# Tuning an antibody against an acyltransferase, one side chain at a time

The target, a predicted acyltransferase with an acyl-CoA N-acyltransferase domain: MLIRTEAPADILTVDRLVRSAFDTEAEAKLVMSLRENSHLTLALVACSDDGEVIGHCLFSPVTLNGDDLNWQGLAPLCVKKEHQKQGIAEALVKEGLEMLTELGYPVVVVLGDSNYYQRFGFESATNYDMHSKWEVPEGAFMIKACSSEFLEGRSGLIEYCPEFDVL

The starting binder, an antibody Fv: VH: EVQLVESGGGLIQPGGSLRLSCAASGFKGELGIMSWVRQAPGKGLEWVSVIEASGSANYADSVKGRFTISRDNSKNTLYLQMSSLRAEDTAVYYCARRIMRFVMYWGQGTMVTVSS VL: DIQMTQSPFTLSASVGDRVTITCRASQSISNNLNWYQQKPGKAPKLLIYAASSLNSGVPSRFSGSESGTDFTLTISSLQPEDFATYYCQQFYSLPRTFGQGTKVEIK

Folding the sequences together gives this model.
């Protein structure tokens, strides 16, 4: 299995993967619109030994109280059905978080299954008085910083790119 | 706080038409992904239809071709146009708003009775 | 379509009992399963999302688990307010099918 950055040649294959992984077209439309509007910070693909794209994750900018602090949000994350529960999603997240740290993006947020994301060092964003605009289950909005200094003295509303309103 | 209020239910004869409305309030941003779910008296829940922010819609086979879901984003209102109504369409109709893949809010429901 | 087979249809229990409700999917749905509680005359309320994660405000006596295509809702110590009907729903693919429901009644 190889994890690498998405290339232009992957775009249609990733679109098919995302559409197959979710019950609506909203997530695939999100990915395409983030690309079209230059709101894509990092996109990774996981490739099988045959070279097939079998997983995808994407990071895009978020703001804190309207300020751009180089913080990122992880969404979407998906793995082809027949390749699930083989550690592929875990590998995508780990590689993505490492690459973002190397590129100077100190904080990442995620909205999802809290039981899953805890393994990567995400914790509830409410621990730092940080909130999303959406009324989602408590603990589903999670945050990870590469160092606690990037969260010190900060609190407020974290906002995703406008493209996320389709979800 | 987010509220969803259905209206437009009532008694109708078989073959008739009704338009249900769902007014959404108390949230910021776009209406998002909206659904209709129904429950026949004494029965379980049945998914009816979904509409995405783009206007893309999907239907349960039992209503396809007879029901049309639509939205007016300027009024934050979801609609279900029902036609060629049958006795088996008798149910409470709920609207639901999906937020970031979660169904967090349901309306109180509106009753549709299809009977001669 | 993905069929969700829920059991039992009806369950009689006393306050303080441990209650277990099961839901089986006709195919793999990963963790794309929600549990809802519905009281008479009311809309359903989300209890558990992603098979095992509690919604905000849901008491910790509720829990969810999965094993393959089998999903379980557990109430560790039944309270008077928990007498209701419970539904599972898959959101893996359209149509988003529900289980037929489990009515939890006072014994």

The site is largely made of loops and is rich in acidic residues. The antibody's heavy chain meets target F22 to K29, W134, E135 and D165 to L167. Its light chain reaches target D23, K81, K85, D113, N115, P137 and E138. Numbering is sequential along each chain.

Every structure here is a model, and every binding outcome is a prediction drawn from such models. Each variant is compared with the reference, the best design so far.

## Light-chain S28Y

Is light-chain S28Y tolerated? Yes, predicted affinity is about unchanged. The serine in CDR-L1 only grazes target K81, whereas tyrosine hydrogen-bonds to target Q84 and rests against Q84 and K85. Heavy-chain R101 meanwhile loses its salt bridges to target D23 and E27, which may cancel the gain. The starting design remains the reference.

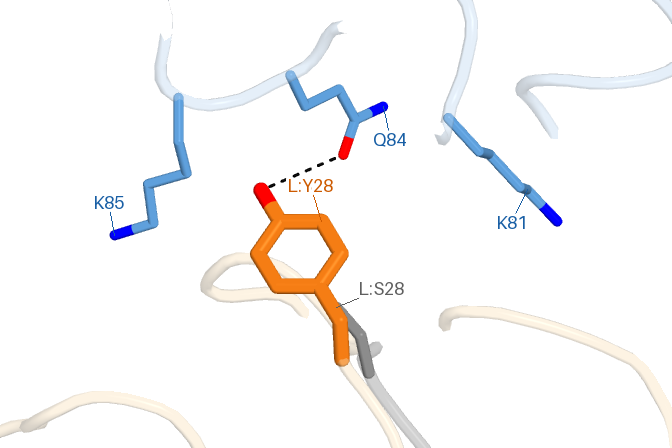
Light-chain S28Y near target K81, Q84 and K85, with the old side chain gray, the new one orange and target residues blue. These views use one predicted model apiece and draw its polar contacts as dashes; the discussion ignores those that don't recur across predictions.

## Light-chain Y49R

Does light-chain Y49R weaken or strengthen binding? It weakens predicted binding sharply. This framework tyrosine lies against target P137, and aromatic rings make good partners for proline. With arginine, the complex has no reliable model, so losing that pairing is only a possible explanation. Tyrosine stays.

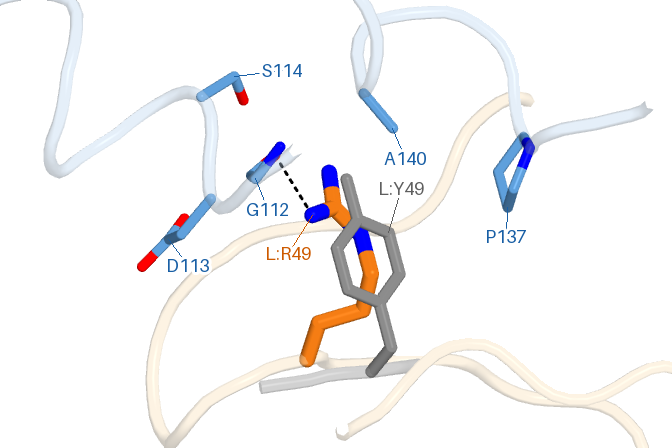
Light-chain Y49R with target D113, P137 and A140.

## Light-chain S53R

What happens to binding with light-chain S53R? It is predicted to fall steeply. The CDR-L2 serine hydrogen-bonds to target D113 and N115. Arginine might seem a natural match for the aspartate, but the model cannot place this variant with confidence. Perhaps the long side chain has no room where a small hydroxyl fits. Serine is retained.

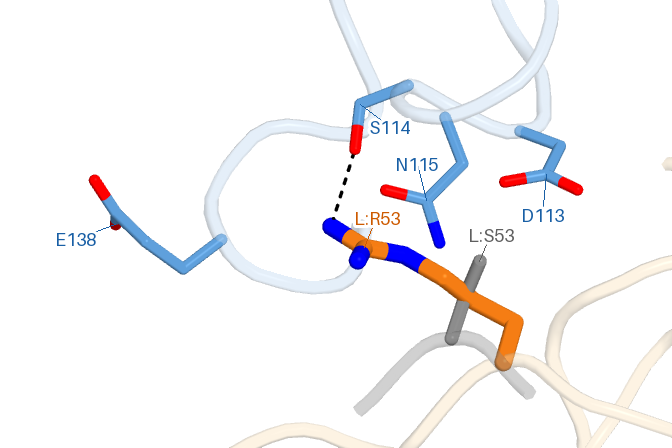
Light-chain S53R beside target D113 and N115.

## Heavy-chain E30K

Is heavy-chain E30K tolerated? Yes, and predicted affinity even improves. Both residues at this CDR-H1 position sit against target D165. No salt bridge appears, but replacing a negative charge beside an aspartate with a positive one plausibly eases repulsion.

Elsewhere, heavy-chain F102 gains contact with target A140, and light-chain S52 gains a backbone hydrogen bond with target N115. Heavy-chain M100 loses its backbone bond to target L167, and heavy-chain R101 its salt bridge to target D23. This variant becomes the reference.

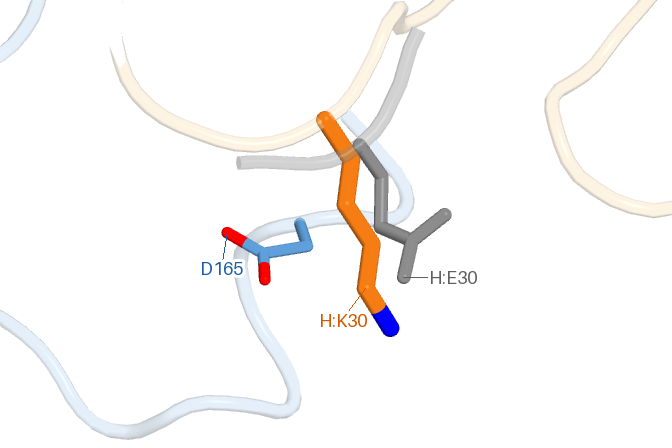
Heavy-chain E30K next to target D165.

## Light-chain S56E

Does light-chain S56E strengthen or weaken binding? The model says it weakens. Serine in CDR-L2 hydrogen-bonds to the backbone of target E138. Glutamate touches E138 but gives up that bond and brings two negative charges together, a likely penalty. Heavy-chain V103 also loses contact with target P137. The substitution is dropped.

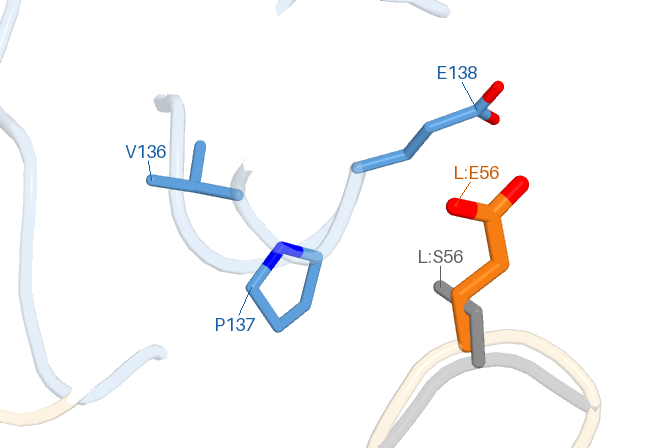
Light-chain S56E near target P137 and E138.

## Light-chain L94R

How does binding respond to light-chain L94R? Predicted binding drops a long way. The CDR-L3 leucine rests on target D23. Arginine keeps that contact and adds a hydrogen bond to the D23 backbone, without forming a salt bridge. Heavy-chain K30 and R101 lose contact with target D165 and E27, respectively, suggesting that a bulkier, more polar residue here unsettles the wider fit. Leucine stays.

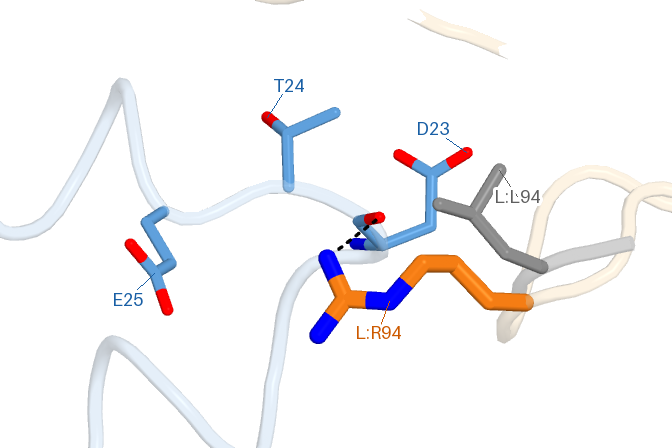
Light-chain L94R with target D23, T24 and E25.

## Heavy-chain R101K

Is heavy-chain R101K tolerated? No, the model predicts a loss of affinity. This CDR-H3 arginine touches target F22 and E27, while lysine touches only F22. Neighboring heavy-chain F102 also comes away from target A140. The charge is the same, so arginine's reach and broad, flat tip probably matter. The reference is unchanged.

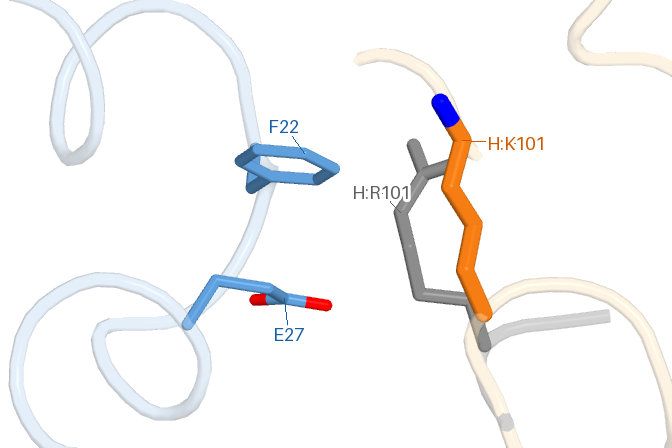
Heavy-chain R101K beside target F22 and E27.

## Light-chain L94H

Does light-chain L94H weaken or strengthen binding? It is predicted to weaken it greatly. Leucine sits against target D23, but histidine yields no dependable complex to inspect. Together with the arginine result, this suggests the spot prefers a nonpolar side chain of leucine's shape, despite the acid next door. Leucine is kept.

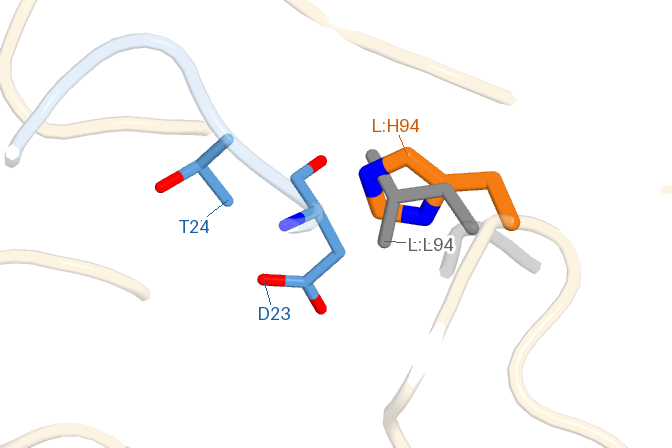
Light-chain L94H near target D23 and T24.

## Heavy-chain I33M

What does heavy-chain I33M do to binding? Predicted binding decreases sharply. Isoleucine in CDR-H1 touches target L167, whereas methionine turns to target T24. CDR-H2 gains contacts with target E25, K29 and V166, but heavy-chain K30 leaves target D165 and light-chain S53 loses its bond to target N115. The flexible methionine may fit less well than branched isoleucine, though these trades don't explain so large a drop. Isoleucine stays.

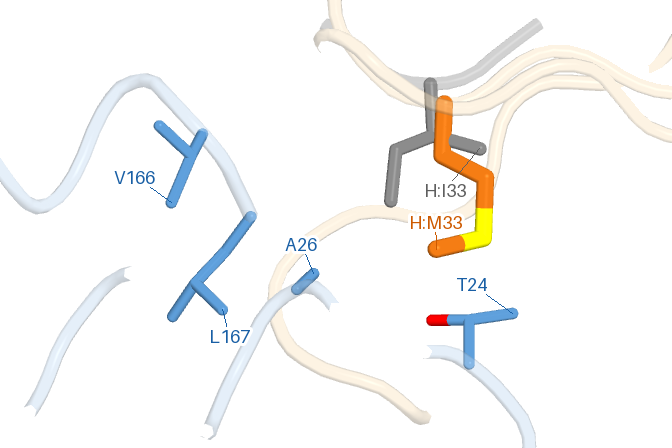
Heavy-chain I33M with target T24, V166 and L167.

## Heavy-chain G29S

Is heavy-chain G29S tolerated? Yes, and computed affinity rises. Glycine makes no lasting contact, while serine nestles against target K133 and W134. Its CDR-H1 neighbors join in: heavy-chain F27 meets target E135, and heavy-chain K28 forms a backbone hydrogen bond with it. Heavy-chain M100 regains its backbone bond to target L167.

Serine is less flexible than glycine and may settle the loop against the target. The gain comes even though heavy-chain I33 leaves target L167 and light-chain S56 loses its bond to target E138. This is the new reference.

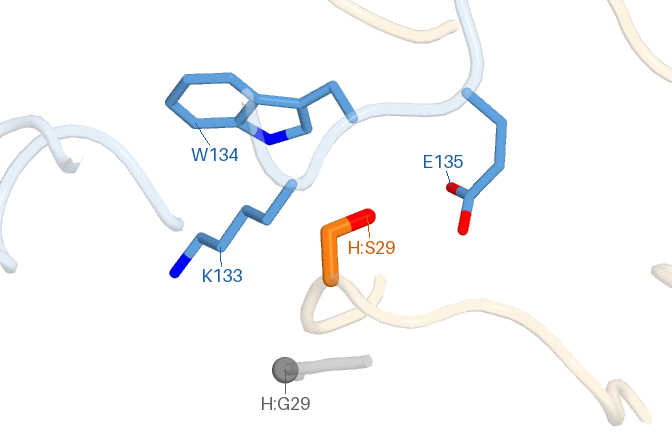
Heavy-chain G29S beside target K133, W134 and E135.

## Heavy-chain I99V

Does heavy-chain I99V strengthen or weaken binding? Neither, as predicted binding holds about steady. The CDR-H3 isoleucine spans target W134, E135 and V136, and the shorter valine keeps only W134. That may be the contact that counts, or a new salt bridge from heavy-chain R97 to target E135 may compensate. The reference keeps isoleucine.

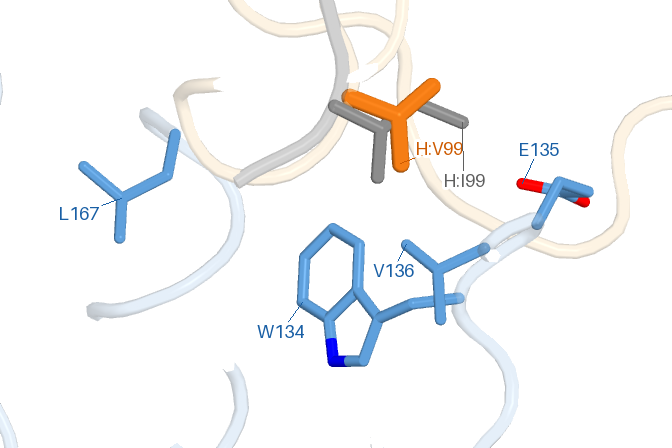
Heavy-chain I99V with target W134, E135 and V136.

## Heavy-chain F27N

What happens to binding with heavy-chain F27N? It is expected to decrease. Phenylalanine lies against target E135, which asparagine scarcely reaches. Heavy-chain V2 and K28 also lose their contacts with E135, and heavy-chain S29 leaves target W134. The ring seems to support this whole stretch of CDR-H1, and it stays.

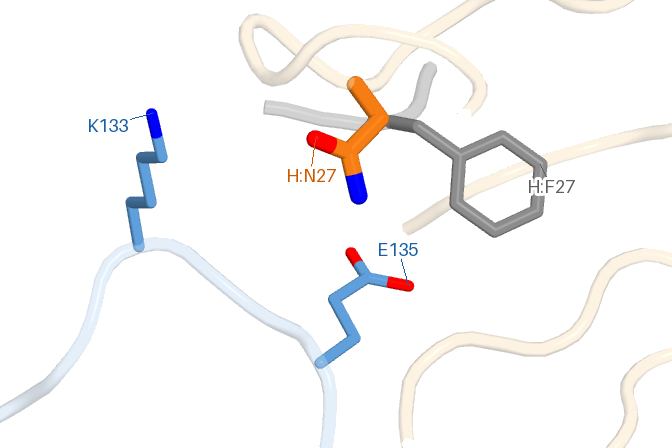
Heavy-chain F27N near target K133 and E135.

## Heavy-chain R98K

Is heavy-chain R98K tolerated? Yes, with predicted affinity about the same. Either residue at this CDR-H3 position forms a salt bridge with target D23, so the charge appears to matter more than the shape carrying it. Light-chain S56 recovers its bond to target E138, while heavy-chain M100 loses its backbone bond to target L167. Arginine remains in the reference.

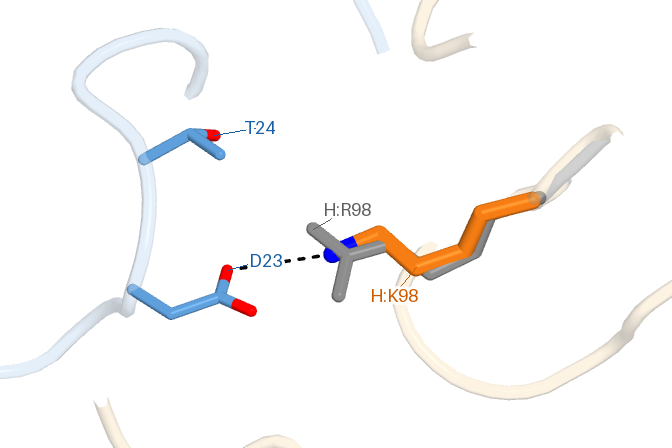
Heavy-chain R98K beside target D23 and T24.

## Heavy-chain E52N

Does heavy-chain E52N weaken or strengthen binding? It weakens it heavily in the prediction. The CDR-H2 glutamate sits near the like-charged target E25, but it also hydrogen-bonds to the E25 backbone, touches target T24 and forms a salt bridge with target K29.

Asparagine hydrogen-bonds to T24 and E25 but loses the bridge, and heavy-chain S56 lets go of K29 too. Holding that lysine appears to be worth more than relieving the repulsion, even with a new salt bridge between heavy-chain K30 and target D165. Glutamate stays.

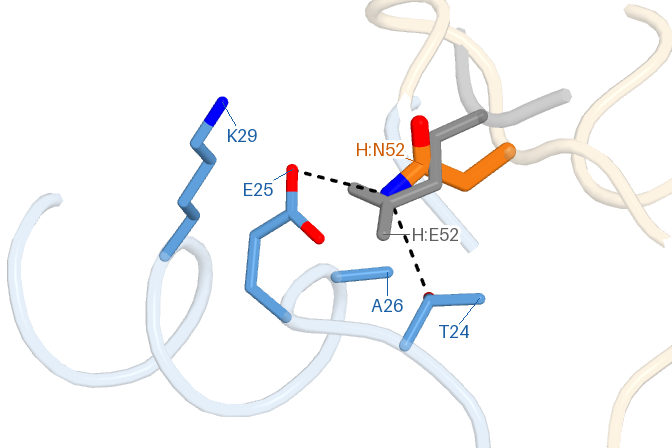
Heavy-chain E52N with target T24, E25 and K29.

## Heavy-chain Y105H

How does binding change with heavy-chain Y105H? Modeled binding goes down. The CDR-H3 tyrosine rests on target E135 and hydrogen-bonds to its backbone. Histidine keeps the contact without the bond, and heavy-chain F27 and I99 also come off E135. Although heavy-chain R97 gains a salt bridge there, tyrosine's length and hydroxyl seem to serve better. The substitution is not kept.

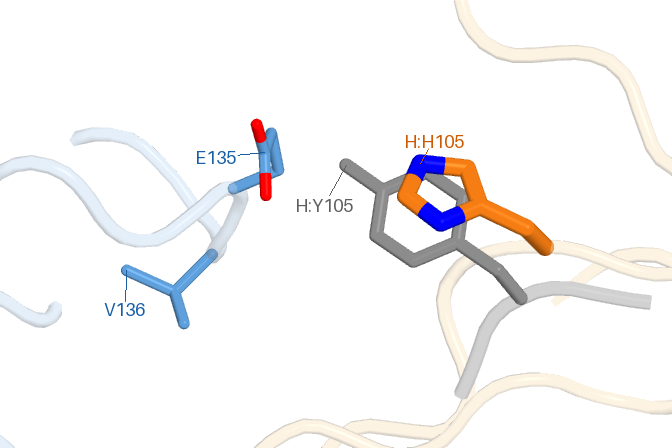
Heavy-chain Y105H near target E135 and V136.

## Heavy-chain S54D

Is heavy-chain S54D tolerated? Yes, and predicted affinity improves. The CDR-H2 serine hydrogen-bonds to target K29, and aspartate turns that link into a salt bridge. The lysine now has two acidic partners, heavy-chain E52 and D54, which likely accounts for the gain. Heavy-chain E52 also bonds to the backbone of target A26, and light-chain S56 to that of target E138. This variant becomes the reference.

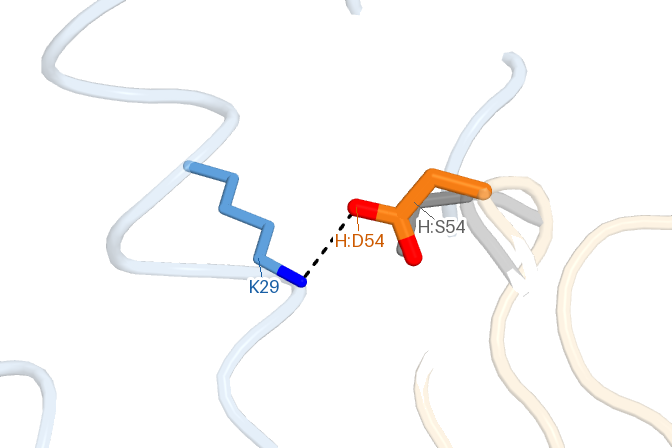
Heavy-chain S54D next to target K29.

## Heavy-chain Y105G

Does heavy-chain Y105G strengthen or weaken binding? It weakens predicted binding. Glycine gives up both the packing on target E135 and the hydrogen bond to its backbone. Heavy-chain I99 loses E135 too, and heavy-chain V103 leaves target V136 and P137. New contacts from heavy-chain K30 and I33 evidently don't compensate. As with histidine, removing tyrosine seems to loosen the hold of CDR-H3 on this loop, so it stays.

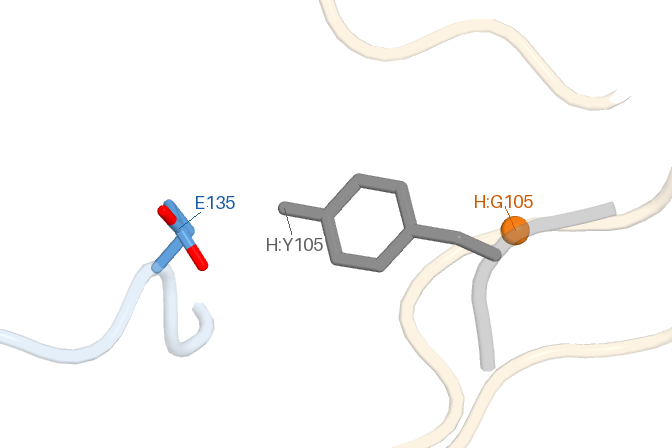
Heavy-chain Y105G beside target E135.

## What this target wants from a binder

The best design carries heavy-chain G29S, E30K and S54D. It is predicted to bind far better than the starting antibody, with a confidently modeled interface.

Its sequence: VH: EVQLVESGGGLIQPGGSLRLSCAASGFKSKLGIMSWVRQAPGKGLEWVSVIEADGSANYADSVKGRFTISRDNSKNTLYLQMSSLRAEDTAVYYCARRIMRFVMYWGQGTMVTVSS VL: DIQMTQSPFTLSASVGDRVTITCRASQSISNNLNWYQQKPGKAPKLLIYAASSLNSGVPSRFSGSESGTDFTLTISSLQPEDFATYYCQQFYSLPRTFGQGTKVEIK

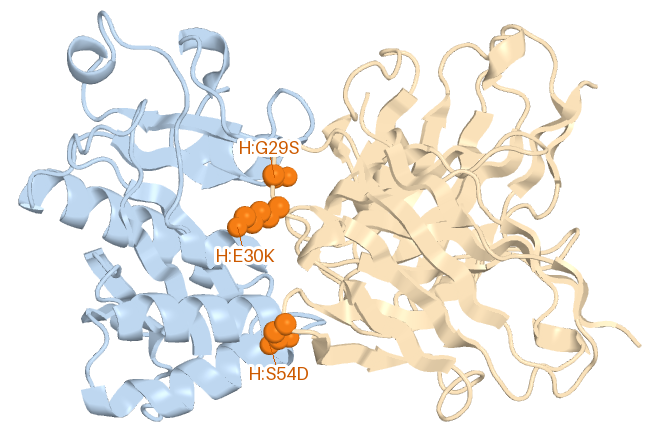
The final complex, with the target pale blue, the binder pale orange and side chains that differ from the start as orange spheres.

The predictions favor matching charges locally. Target K29 suits acids at heavy-chain 52 and 54, and target D165 prefers lysine to glutamate at heavy-chain 30. Target D23 takes arginine or lysine at heavy-chain 98, while heavy-chain 101, against target F22, does better with arginine.

Along the target loop from K133 to P137, the models favor close packing and backbone hydrogen bonds. That means aromatics at heavy-chain F27 and Y105 and light-chain Y49, serine at heavy-chain 29, and isoleucine or valine at heavy-chain 99. Small hydroxyl side chains suit light-chain 53 and 56, and branched nonpolar ones suit light-chain 94 and heavy-chain 33.

The predictions argue against placing an acid beside target E138, shrinking the aromatics around target E135, or neutralizing heavy-chain E52. They also discourage adding positive charge just because the site is acidic: arginine at light-chain 49, 53 or 94 sharply lowers predicted binding.